# A nanobody against a MazG-like pyrophosphohydrolase

The target was a MazG-like nucleotide pyrophosphohydrolase from the Caudoviricetes, the tailed bacteriophages. Its site was largely helical, joining the beginning of the chain to a long stretch near the end.

Target sequence, possibly one domain of the protein: MNTNEHLLLDIENTANTLRNYLEEAERNAKRTLEAMSAGKYINTTGFGALGHQLPFDLAVTTERLAGLVKMAQLAGLTEEQIQTAYENGAIGMSARFERDRRAAEEA

Starting nanobody sequence: QVQLVESGGGLVQAGGSLRLSCAASGFIFILYNMYWYRQAPGKEREWVAAISSFGSSTEYADSVKGRFTISRDNAKNTVYLQMNSLKPEDTAVYYCYVYIFQSYWGQGTQVTVSA

Modelled complex:
């Protein structure tokens, strides 16, 4: 795998990591709202990385992604190629397959 | 220019095996999901199998699960369809497909499975 292909793979993986952190944040917010609606005490014991670490993880992952995009731009990769790598990581695999199948069947 | 060239089709008896290839060029192959479709006489084109960019995940139509295997060789810019336990209903023209802002299809390769 050449240097440009490694950059594109790193963008995809970093975008997927960012998506996973955002989904974890959403799940914890939903659990909190459900407990409040039921009148229950909010238990944060299971919030692990989300309790104290998640804002840091989000910031570091976002900074890494920005750096990879900049490196890809300087390496001469097109905006289309960079955006495709990002979307591959940021959009769930089933949704990507369904989008492409829909396009194929509508053609 | 995006090009997809299928090969490996032919005539085979039921229960036999066949391996299709699709040589891809004109785009950065590892960025894109690759697909196999087929079209039997008098039927609409139907999806058969999908493989993700970089090859980490695969999906199959129910009618071919356990019999067909999609794979890719990113060094050769080639996607494969290994077809085992072939049945007469697998008779079709098989197409390689990619979506890059628009649909791109290969010319297809004929697979004929005799009883």

Residues are numbered sequentially along each chain, without an antibody numbering scheme. All structures and binding outcomes here were computed, not measured.

Initially, the binder's CDR1 lay across target L8, Q81, T84 and A85, while CDR2 reached from target M1 and L9 to M93 and F97. Parts of CDR1, CDR3 and the framework faced target D100, R101 and A104. Each step mutated the running best, at first the starting nanobody.

## Around target A104 and M93

The Y32F+Y97R variant was predicted to leave the binder far less able to bind the target. Binder Y32 in CDR1 had rested against target T84, and Y97 in CDR3 had touched target A104 and hydrogen-bonded to the backbone of D100 and A104. The variant had no reliable modelled placement, so the lost hydroxyl at 32 and the new charge at 97 could not be judged separately.

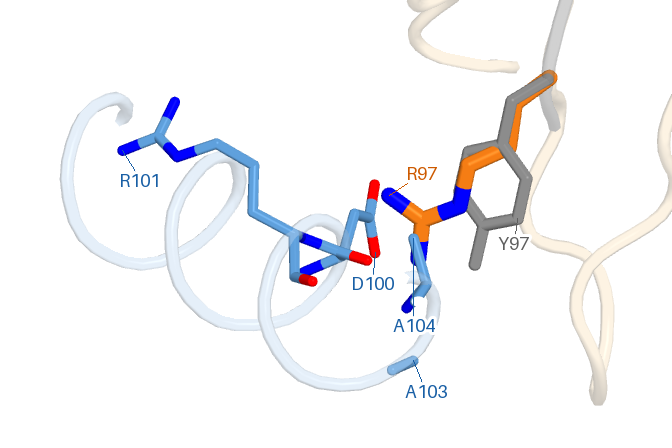
Y97R, overlaid on the earlier pose near target D100, R101, A103 and A104, with the old side chain gray, the new one orange and target residues blue. In every panel, a dashed line is a polar contact in that particular model; the description keeps to bonds found in a majority of the models.

Where Y97Q was made, predicted affinity was roughly preserved. Glutamine gave up the backbone hydrogen bonds and only grazed target A104, which also lost contact with binder Y37 and W105. A new hydrogen bond from binder E59 to target S94 may have compensated. Without a gain, the mutation was not kept.

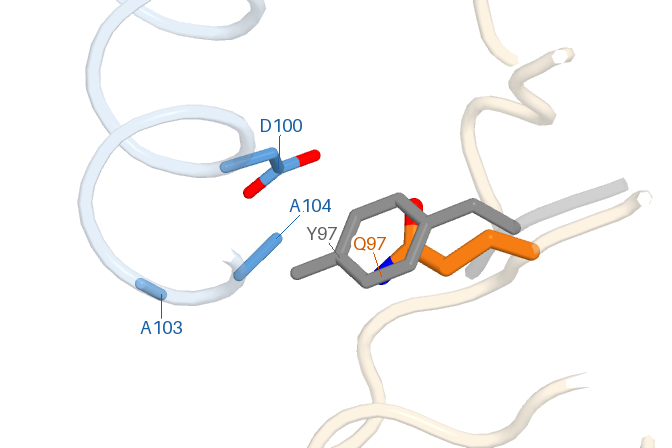
Y97Q beside target D100, A103 and A104.

With S57Y+S103G on the binder, computed affinity decreased relative to the running best. S57 in CDR2 had lain against target M93, while S103 in CDR3 had brushed target A103, A104 and A107. No dependable complex emerged; crowding by tyrosine and loosening of CDR3 by glycine were both possible causes.

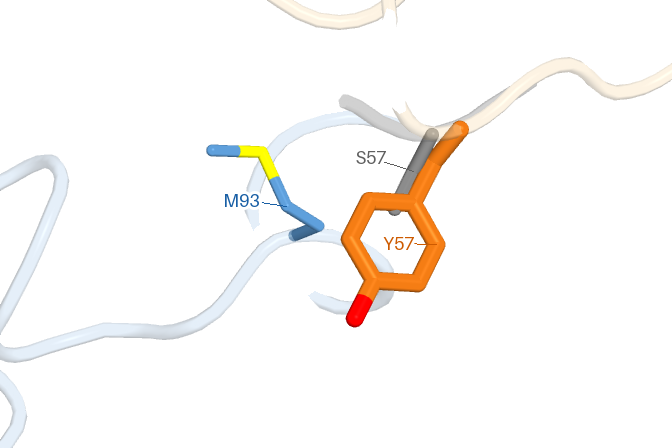
S57Y beside target M93.

## CDR1 and the helices beneath it

The Y35R variant was expected to bind far less well. Binder Y35 in CDR1 had met target F97, D100 and R101, hydrogen-bonding to D100. Arginine can pair with aspartate, yet the variant found no convincing pose. Its long, charged side chain perhaps fitted poorly so close to target R96 and R101.

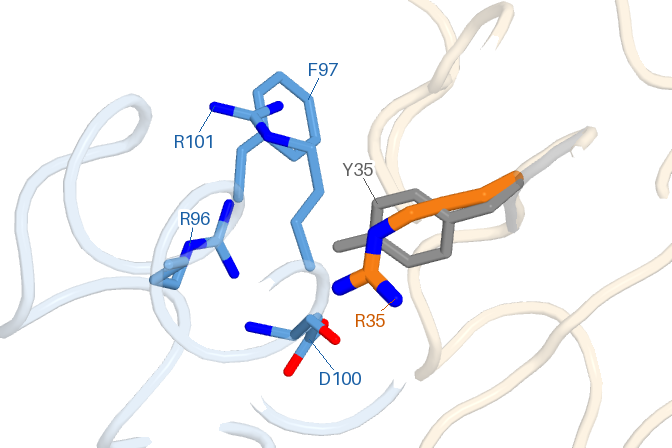
Y35R, overlaid on the earlier pose near target R96, F97, D100 and R101.

Where Y32S+Y35K was made, modelled affinity fell steeply. Serine removed the ring that had touched target T84, and lysine again brought a positive charge toward target D100. The binder's position became uncertain, echoing Y35R, although either mutation could have been responsible.

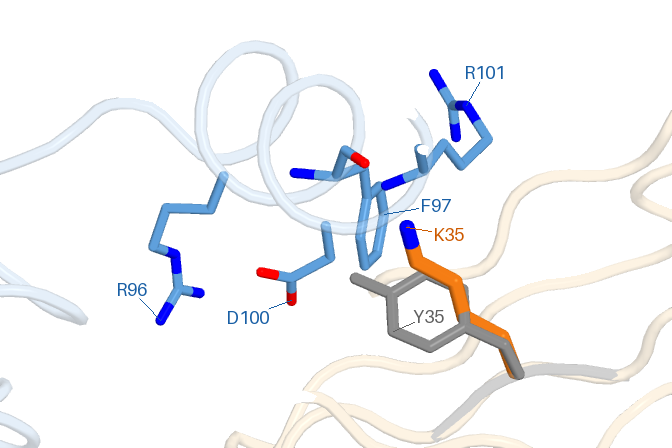
Y35K, overlaid on the earlier pose near target R96, F97, D100 and R101.

With I30Y+L31W, predicted affinity dropped far below that of the running best. Binder I30 had touched target E5, while L31 had nestled among target L8, Q81, T84 and A85, its backbone hydrogen-bonded to N88. The variant could not be placed with confidence, suggesting that at least one of the rings was too bulky.

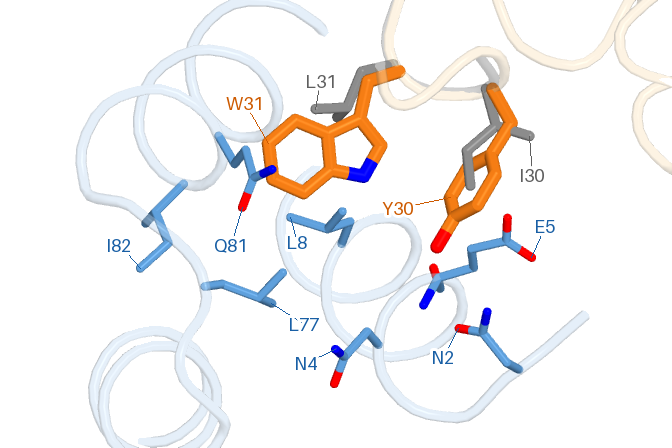
L31W and I30Y, overlaid on the earlier pose near target N4, E5, L8, L77, Q81 and I82.

The I28Y variant was predicted to bind far better, and became the running best. Like isoleucine, the tyrosine in CDR1 lay against target L8 and Q81, while binder F101 lost its packing with target E80. The list of partners did not explain the gain, but a broad ring may have covered the leucine and the glutamine's aliphatic stem more fully.

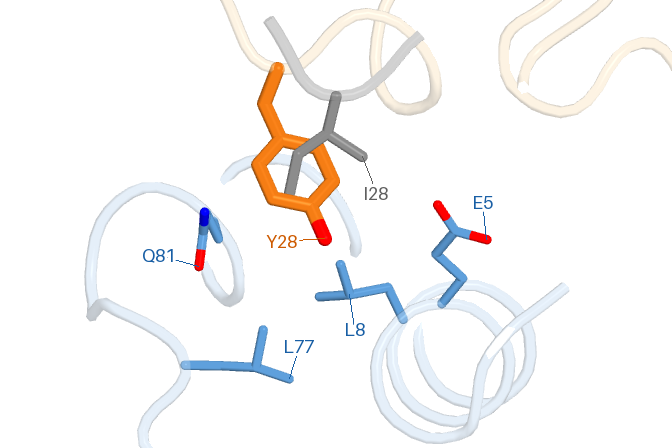
I28Y beside target E5, L8, L77 and Q81.

Where Y35H was made, computed affinity fell sharply. Histidine retained tyrosine's contact with target F97 and its hydrogen bond to D100. Elsewhere, binder S53 lost a hydrogen bond to target R96, binder E59 gained one to target S94, and binder Y97 settled against target D100. These mixed shifts did not account for so large a loss.

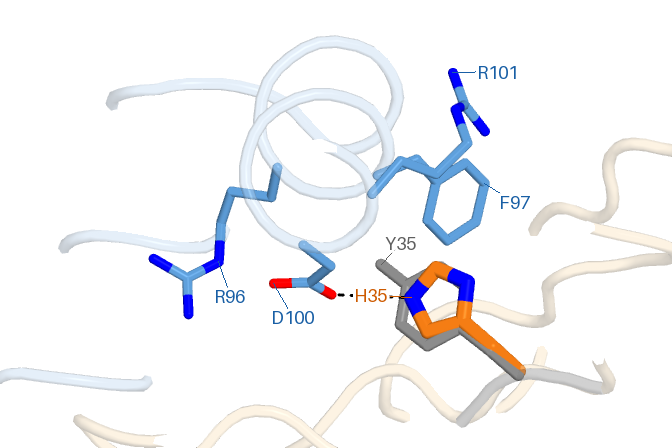
Y35H beside target R96, F97, D100 and R101.

## CDR2 and its neighbouring loops

With S57G+Q102G, predicted affinity increased relative to the running best, and both mutations were carried forward. Binder G57 only skimmed target M93 and F97, whereas serine had pressed against M93. Position 102 in CDR3 had no persistent target contact before or after. Glycine may have eased the conformation of either loop, but neither mutation was tested alone.

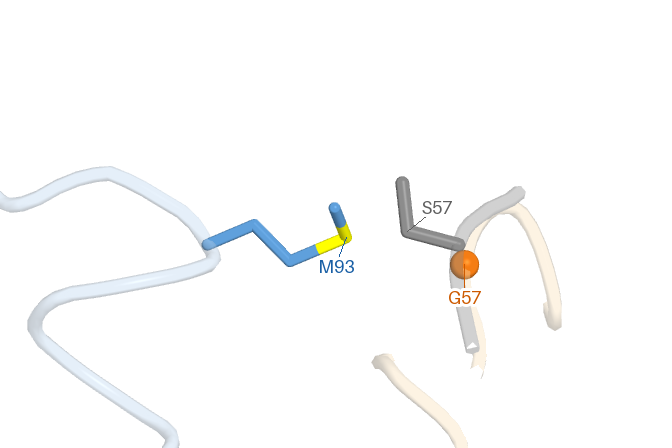
S57G beside target M93.

The L31Y+N33R variant was expected to bind far more weakly. It replaced the binder's leucine between target L8 and T84, along with the CDR1 asparagine that touched target F97 and hydrogen-bonded to D100. No trustworthy pose resulted. Both replacements were larger, and arginine also brought positive charge near target R96, so crowding or repulsion was plausible.

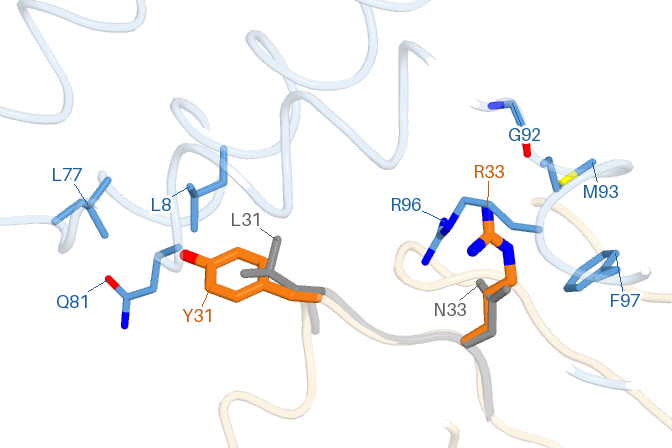
L31Y and N33R, overlaid on the earlier pose near target L8, L77, Q81, M93, R96 and F97.

Where Y35K+F54M was made, modelled affinity plunged. Binder Y35 had been bonded to target D100, and F54 in CDR2 had spread across target M1, L8, L9 and E12. The prediction settled on no clear arrangement. Methionine is hydrophobic but lacks a flat ring; its effect could not be separated from that of the lysine.

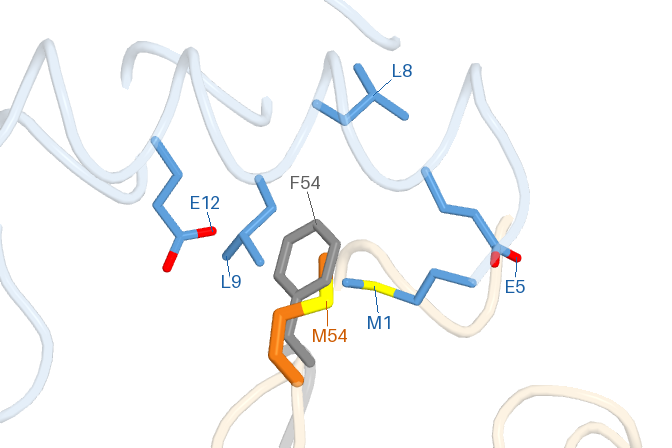
F54M, overlaid on the earlier pose near target M1, E5, L8, L9 and E12.

With Y28N+S53F, computed affinity decreased greatly relative to the running best. Asparagine removed the binder's ring from target L8 and Q81, while phenylalanine could not supply the hydroxyl of S53 in CDR2, which had hydrogen-bonded to target E12 and R96. Either loss might explain why the docking became unreliable.

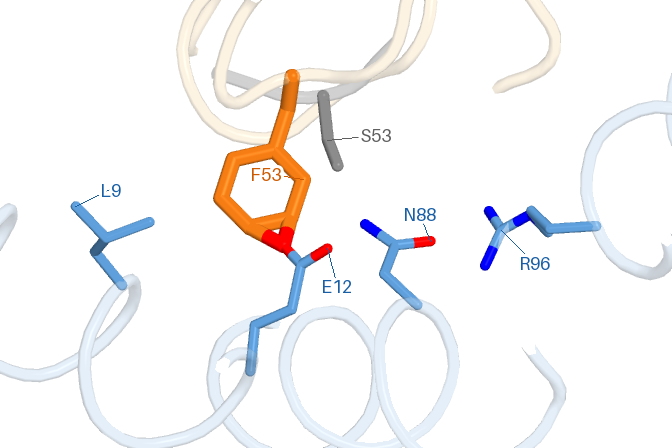
S53F beside target L9, E12, N88 and R96.

The I30D+F54W variant was predicted to be far less able to bind. Binder I30 had leaned on target M1 and E5, so aspartate placed a negative charge near a glutamate. Tryptophan demanded more room on the patch around target L8 and L9 than F54 had needed. With no credible complex to inspect, both explanations remained inferences.

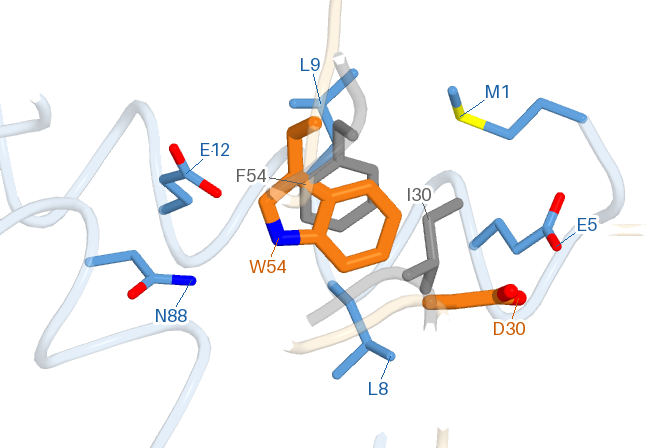
F54W and I30D beside target M1, E5, L8, L9, E12 and N88.

Where F54I+F101K was made, predicted affinity declined. Binder I54 kept contact with target L9 but lost M1, L8 and E12. In CDR3, K101 formed a salt bridge with target E80, which phenylalanine had scarcely reached. An exposed ion pair often contributes little, and this one apparently did not offset the reduced packing.

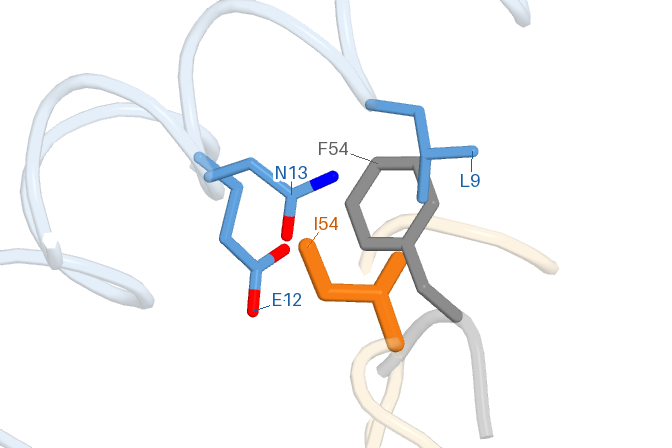
F54I beside target L9, E12 and N13, with the old binder overlaid on the new pose.

## The helix face from target M93 to A104

With G57D+Y97N, modelled affinity fell well below that of the running best. Binder D57 came up against target M93, setting a carboxylate on a nonpolar side chain. Binder N97 lost tyrosine's hydrogen bond to the target A104 backbone and made only glancing contact there. Since Y97Q had tolerated a similar loss, suspicion leaned toward the aspartate, though it was not isolated.

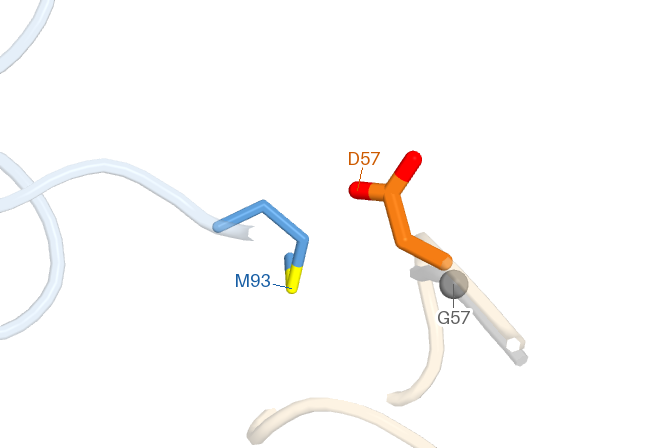
G57D beside target M93.

The N33W+Y35H variant was expected to bind much less well. Binder W33 lay across target M93, R96 and F97 but lost asparagine's hydrogen bond to D100, while H35 kept the contacts of Y35. Binder S52 left target M93 and F97, and binder E59 lost its salt bridge to target R101. Binder W47 gained contact with target F97, and S103 bonded to the target A103 backbone. Tryptophan may have displaced CDR2, but Y35H alone had already brought a large predicted loss.

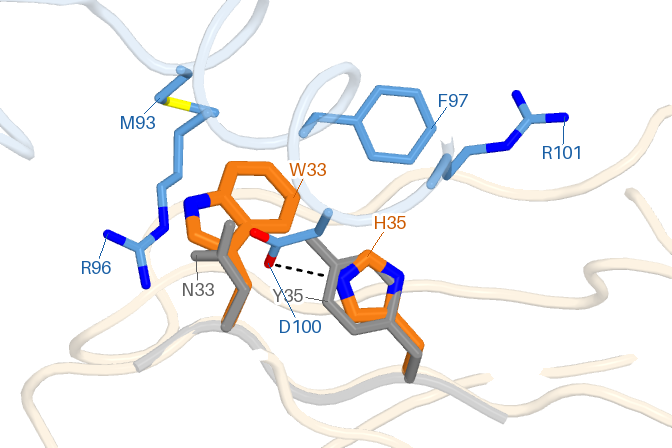
Y35H and N33W beside target M93, R96, F97, D100 and R101.

Where Y35N+F101S was made, predicted affinity climbed, and the variant became the running best. Binder N35 kept the hydrogen bond to target D100 without tyrosine's packing against F97, and binder Y97 gained contact with D100. S101 made no lasting target contact, where phenylalanine had brushed target E80. A compact amide may have suited D100, or shedding a little-used ring may have helped; the credit could not be divided.

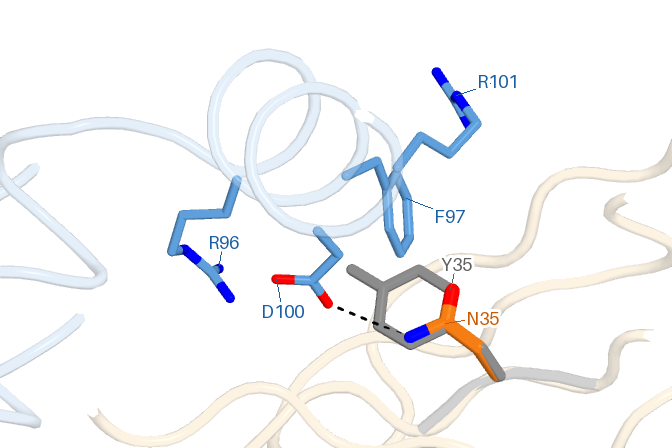
Y35N beside target R96, F97, D100 and R101.

## The assembled interface

The best design overall carried I28Y+Y35N+S57G+F101S+Q102G. It had a confidently modelled interface and was predicted to bind far better than the starting nanobody.

Final nanobody sequence: QVQLVESGGGLVQAGGSLRLSCAASGFYFILYNMNWYRQAPGKEREWVAAISSFGSGTEYADSVKGRFTISRDNAKNTVYLQMNSLKPEDTAVYYCYVYISGSYWGQGTQVTVSA

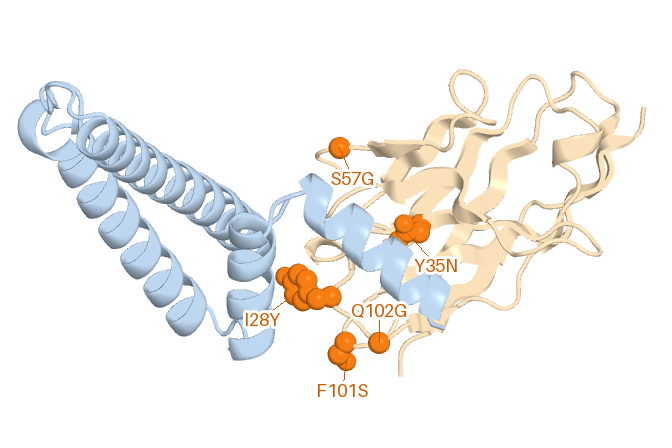
The whole final complex, with the target pale blue, the binder pale orange and side chains that differ from the start as orange spheres.

## What the target asked of a binder

Around target L8, the predictions favored well-fitted hydrophobic side chains. The clearest case was tyrosine at binder position 28, which in the final complex covered target L8, L77 and Q81. The binder also retained I30, L31, Y32 and F54. Variants that replaced these fared worse, though always with a second mutation present.

Along the helix bearing target D100, they favored small, neutral hydrogen-bonding groups. Binder N33 bonded to target R96 and D100, N35 to D100, and S53 to E12 and R96. Binder A50, S52 and E59 bordered target F97, and E59 formed a salt bridge with target R101. Binder Y97 anchored to the target A104 backbone, although glutamine was tolerated. Glycine at binder 57 and 102 and serine at 101 accompanied predicted gains without being individually tested.

The predictions argued against arginine or histidine at binder position 35 and, less directly, against lysine there, extra bulk at 31, 33 and 53, aspartate at 30 or 57, and tyrosine at 57. Neither a new salt bridge nor a preserved set of contacts was enough to ensure good predicted binding.